Scientist: The target is methylthioribose-1-phosphate isomerase/methylthioribulose-1-phosphate dehydratase from Nonomuraea, possibly just one domain of it.

Its sequence is: MDAVLIGADRIAANGDTANKIGSYALALGAERAGVPFVVVAPESTIDPGTPTGGHIEIEDRGAGEIVSIRGVRVAPEGTDAINPAFDVTPRDLITAIVTESRVIRP

The starting binder, a 68-residue minibinder, is: DDDDDDDDLEALRAFLTREGDRYRVRLDIGGREFDIESSSLDELLMKLARVIIENVDDDVRIFIIFRQ

Computed backbone of the complex, before any changes:
């Protein structure tokens, strides 16, 4: 039996999980393939003050991070950057969230 | 030449087997081998999580392929 495991940057109280951009697509692929999708993260990644994934502020890394690499501008001046560092996977695609202390089945 | 192009992403492979009533996972992280077992799947998963948290950079996406 195969499974997919990812890390997490923040986990809402209901289990919705923010992780590196592309994680949601991977969760959809795991569901289609019929394989478990498991989040592994420290207990401190779970934020009980954030009720759902909709309440997770998806930090735009700012135009500065995207339009400049190593101090060199790589995008046109005046670009409005929409570059989320991570996306949110809803809990119904998550088989389990495993920390060093417990297993959560959201 | 460095390997900071397409090979910057680390992928972990772990092998989960079920041996009767016991679950076992073997994995290699950076050349270090880990062999974890338990009669409880949840306990096994927590042990696996501890190994990953202690040994893998938070920036790495982790893909684990289990064999039956």

What does the site look like?

Colleague: The binder's helix lies against target V40 to P42 and V98 to R105, while its fourth strand meets the target's N-terminal region. These structures and binding effects all come from a model, so experiments might show something different.

Scientist: Each trial edits the baseline, meaning the best design so far. Is F66Y favourable or unfavourable for binding?

Colleague: Favourable in the prediction, so it is kept. On the fourth strand, binder F66 rests against target D2. Tyrosine preserves that contact and adds a hydrogen bond through its backbone, so the new hydroxyl is not clearly the cause. Binder F63 also reaches target M1, and binder D59 meets target K20, though near the like-charged D9.

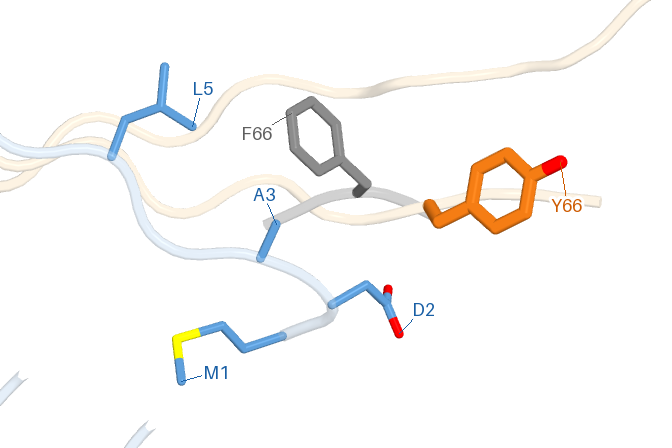
F66Y is shown with the old side chain gray, the new one orange, and target M1, D2, A3 and L5 blue. Each close-up shows one of several predicted models, with close polar atoms joined by dashes; only those that persist from model to model count as bonds in the text.

Scientist: Assume F15Y+R61T+I65K is introduced. Is binding predicted to drop?

Colleague: No, it's predicted to rise, and all three carry forward. On the fourth strand, R61 leans on target L26, whereas threonine only grazes L5, I6, K20 and L26. Binder position 65 stays marginal, 15 makes no lasting contact, and I52 gains packing against target L5. Threonine's preference for strands may help, but no edit is isolated.

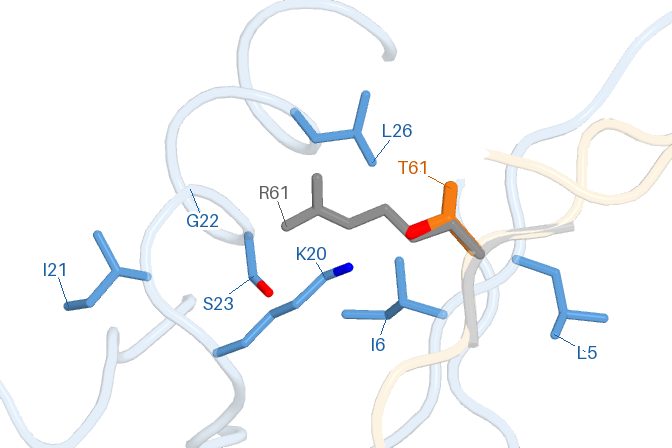
R61T is shown with target residues including L5, I6, K20 and L26.

Scientist: What is the expected binding outcome of L9D+M46I+R67Q?

Colleague: Probably improved binding, making this the baseline. In the helix, M46 touches target S101 and R102, and isoleucine extends that to E100 and V103. Neither new loop residue, D9 or Q67, holds on to the target. A snugger fit from the branched side chain is plausible, though the credit belongs to the set.

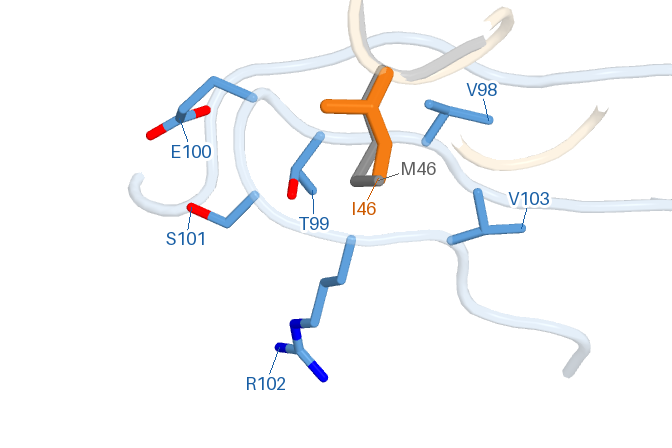
M46I is shown beside target V98 through V103.

Scientist: Tell me whether L45F+I46Y+F63Y gains or loses affinity.

Colleague: It loses a great deal of predicted affinity and is discarded. Phenylalanine at 45 gives up leucine's contact with target V98. Y46 trades packing along target E100 to V103 for V98 and a hydrogen bond to E100's backbone, while Y63 adds target L26 to V4. Binder D42 loses both target V103 and its salt bridge to R105, suggesting that the bulky rings displace the helix.

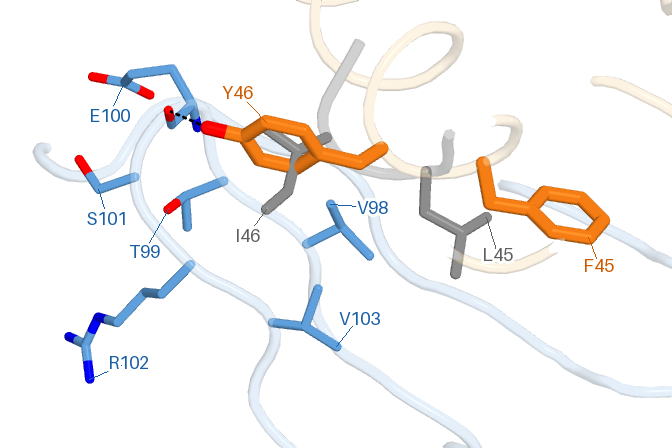
I46Y and L45F are shown beside target V98 through V103.

Scientist: In which direction does A49I+I52L+I53E push binding?

Colleague: Steeply downward in the model, so the baseline stands. The original helix residues together cover target L5, V40, A41, P42 and V98. The variant cannot be placed reliably, leaving its contacts unknown. Crowding at 49 or a charge against this nonpolar patch could be responsible.

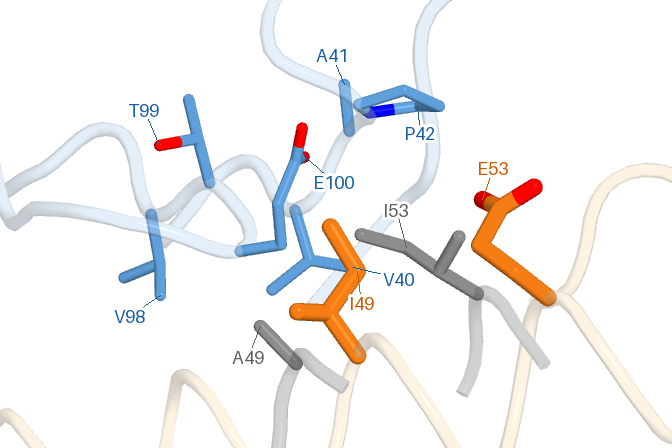
A49I and I53E are shown with target V40 to P42 and V98 to E100.

Scientist: State whether Y23W+E33R+D58P is favourable or unfavourable.

Colleague: Favourable, as computed, and all three join the baseline. Binder strand positions 23 and 33 have no stable target contact before or after. In the loop, P58 brushes target G7 and N19, where aspartate has no lasting partner. Binder A49 loses target V40, and binder V60 loses a backbone hydrogen bond to target G7. Proline may stiffen the loop, but the contacts don't explain the gain.

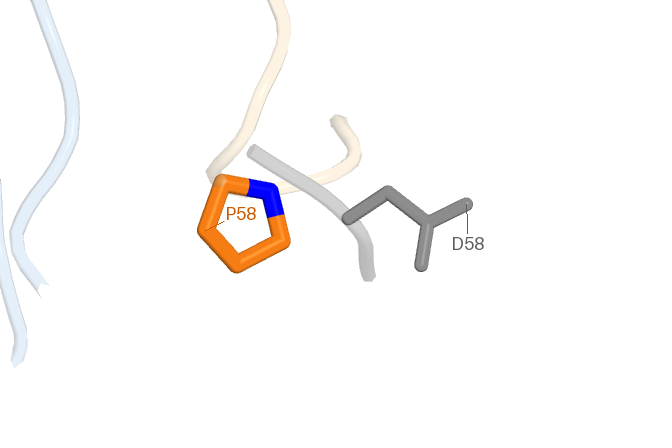
D58P is shown with no target residue near enough to draw.

Scientist: Suppose F63Y is introduced alone. Is binding predicted to drop?

Colleague: No, it's predicted to stay about level, and F63 remains. Either ring on the fourth strand lies against target V4. Tyrosine also reaches target M1, while binder Y66 loses its backbone hydrogen bond there. This points toward the helix edits as the trouble in L45F+I46Y+F63Y.

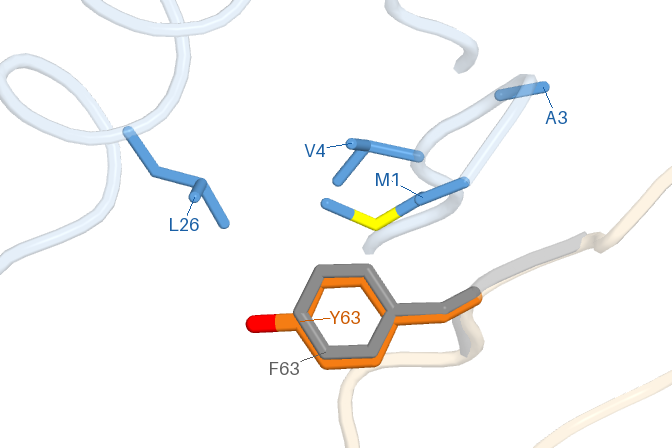
F63Y is shown with target M1, A3, V4 and L26.

Scientist: What outcome is expected from I46K+A49W+K65Y?

Colleague: Probably much diminished binding, so none is kept. Binder A49 touches only target V98, while tryptophan spreads over V40 to P42 and V98 to E100. However, K46 loses target E100 and V103, binder R50 loses its hold on E100, and binder I53 leaves target A41. Position 65 shifts from target D2 to M1. Despite added contacts, including some along the strand, the large ring may wedge its helix neighbours away.

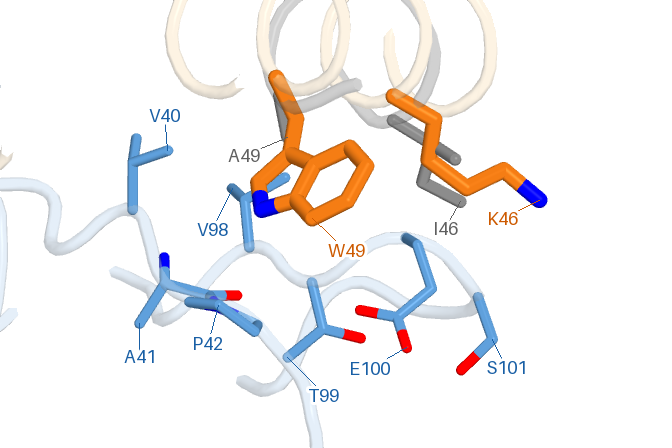
I46K and A49W are shown with target V40 to P42 and V98 to S101.

Scientist: Does the I53G variant gain or lose affinity?

Colleague: It loses modelled affinity, so isoleucine stays. I53 sits against target A41, P42 and E100, and glycine maintains none of that, although binder A49 picks up target T99. Lost packing is the likely cause, perhaps compounded by glycine loosening the helix.

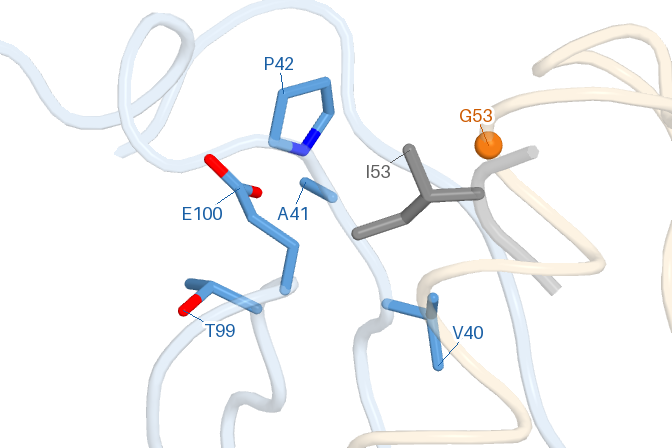
I53G is shown with target V40, A41, P42, T99 and E100.

Scientist: Which way does I53Y push binding?

Colleague: Sharply downward, by prediction, and it is dropped. Tyrosine retains target P42 but loses A41 and E100. Taken with glycine, this suggests that the position needs isoleucine's compact nonpolar shape, which bulk cannot replace.

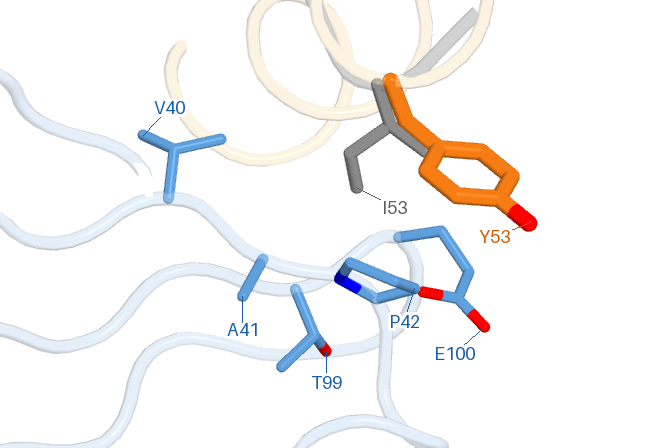
I53Y is shown with target V40, A41, P42, T99 and E100.

Scientist: Is D4N favourable or unfavourable?

Colleague: Neither; it looks neutral in the model and is not adopted. This binder loop position engages the target with neither side chain, so its charge probably matters little.

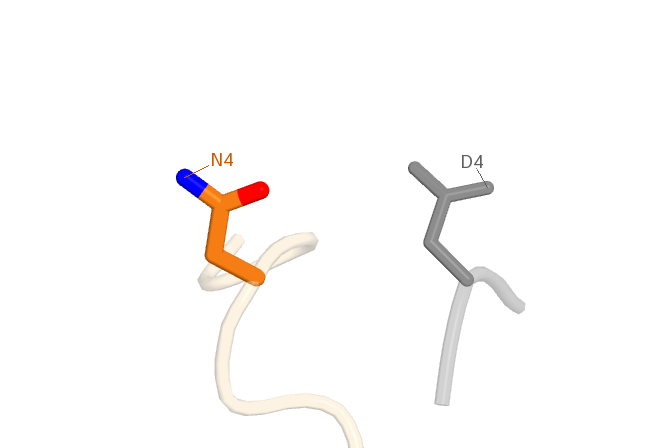
D4N is shown with the old binder laid onto the new pose and no target residue close enough to draw.

Scientist: With T17S, is binding predicted to drop?

Colleague: No, it's predicted to hold level, and the baseline stays. The edit removes a methyl group from the binder's first strand, where neither residue has a persistent target partner.

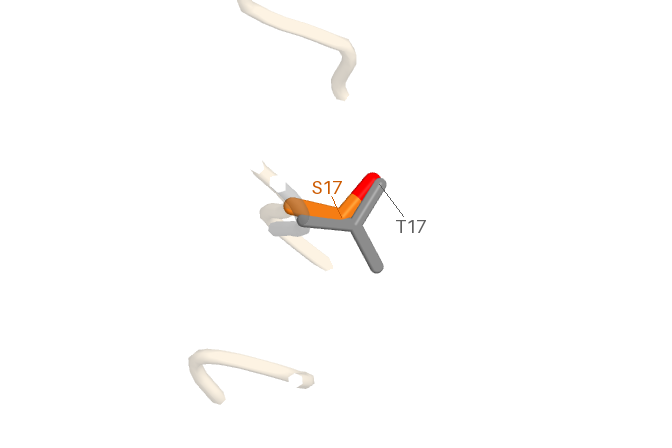
T17S is shown with no target residue within drawing range.

Scientist: What is the expected outcome of I64L?

Colleague: Probably unchanged binding, so I64 remains. Both residues form a backbone hydrogen bond with target A3 and nestle against it. Leucine loses target L5, but binder I62 takes up that contact, which may compensate.

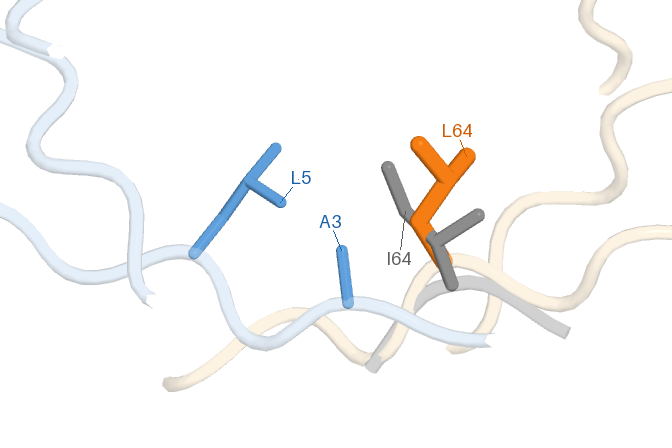
I64L is shown with target A3 and L5.

Scientist: Tell me whether I62T gains or loses affinity.

Colleague: Neither; predicted affinity is about the same, and I62 stays. The backbone hydrogen bond to target L5 survives, and threonine adds some packing there. Both side chains are beta-branched and suit strands, which may be why the pairing tolerates either.

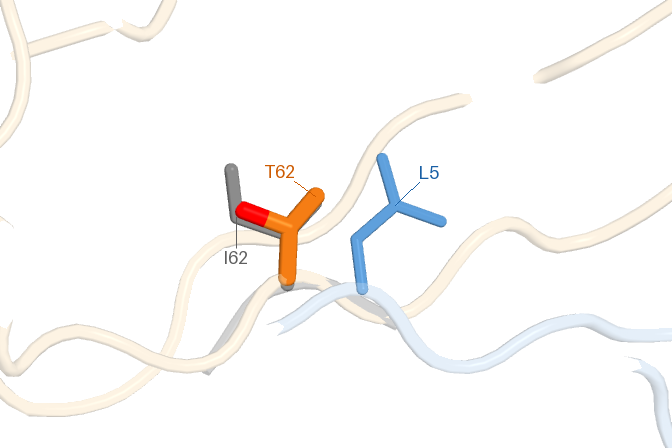
I62T is shown with target L5.

Scientist: In which direction does I46Y+I52R+I64R push binding?

Colleague: Far downward, as modelled, leaving the baseline in place. Binder I46 lies along target E100 to V103, I52 on V40, and I64 on A3 and L5. No dependable arrangement emerges for the variant. Arginines facing nonpolar surfaces could be costly, but I46Y also appears in another heavy loss, so the blame cannot be divided.

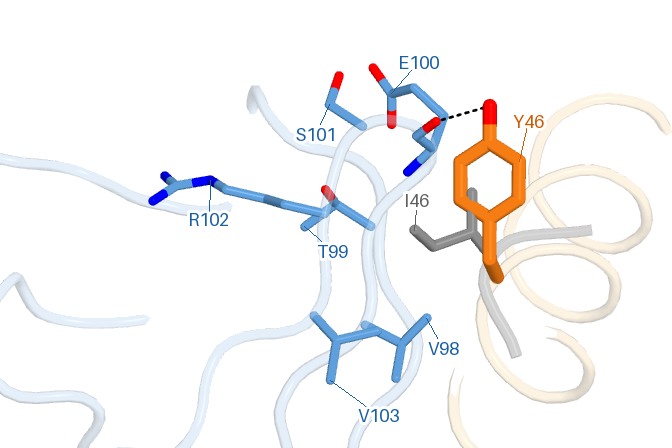
I46Y is shown beside target V98 through V103.

Scientist: State whether D8P+S38D+F63I is favourable or unfavourable.

Colleague: Neither; the prediction is roughly neutral, and the edits are left out. Binder loop position 8 loses a faint touch on target K20, and strand position 38 stays unengaged. Isoleucine at 63 meets target V4 as phenylalanine does, so a ring seems optional there.

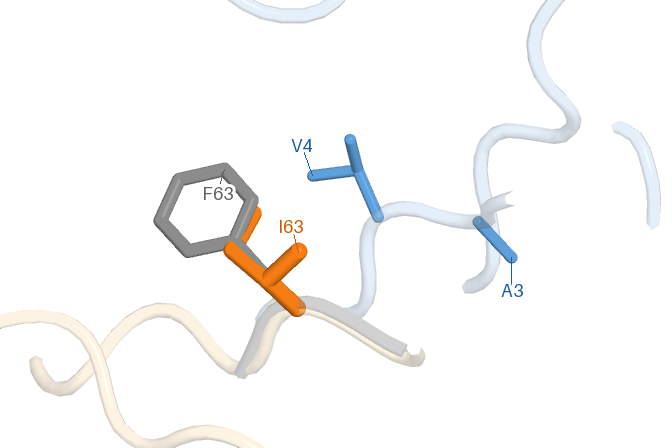
F63I is shown with target A3 and V4.

Scientist: Which design is best overall?

Colleague: The one carrying L9D+F15Y+Y23W+E33R+M46I+D58P+R61T+I65K+F66Y+R67Q. It is predicted to bind far better than the start, with a confidently modelled interface.

Its sequence is: DDDDDDDDDEALRAYLTREGDRWRVRLDIGGRRFDIESSSLDELLIKLARVIIENVDPDVTIFIKYQQ

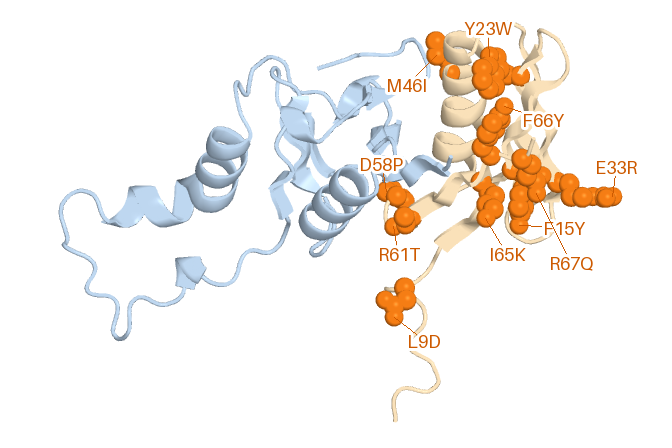
The final complex is shown with the target pale blue, the binder pale orange, and side chains that differ from the start as orange spheres.

Scientist: What does this target want from a binder?

Colleague: The predictions favour a helix face of compact, nonpolar side chains. Binder L45 and the small A49 meet target V98, I46 lies along E100 to V103, I52 covers V40, and I53 fits against A41, P42 and E100. The evidence is cleanest at 53, where glycine and tyrosine each do harm alone. Beside that face, binder D42 forms a salt bridge with target R105, and binder R50 hydrogen-bonds to target E100's backbone.

They also favour a strand whose backbone pairs with the target's N-terminal segment, joining binder I62, L-shaped side chains aside, to target L5, binder I64 to A3, and binder Y66 to M1. Side chains here are more forgiving: threonine serves at 62, tyrosine or isoleucine at 63, and leucine at 64, while tyrosine is preferred to phenylalanine at 66. Avoid large aromatics on the helix face and new charges against the nonpolar patches, bearing in mind that most of those warnings come from combined edits.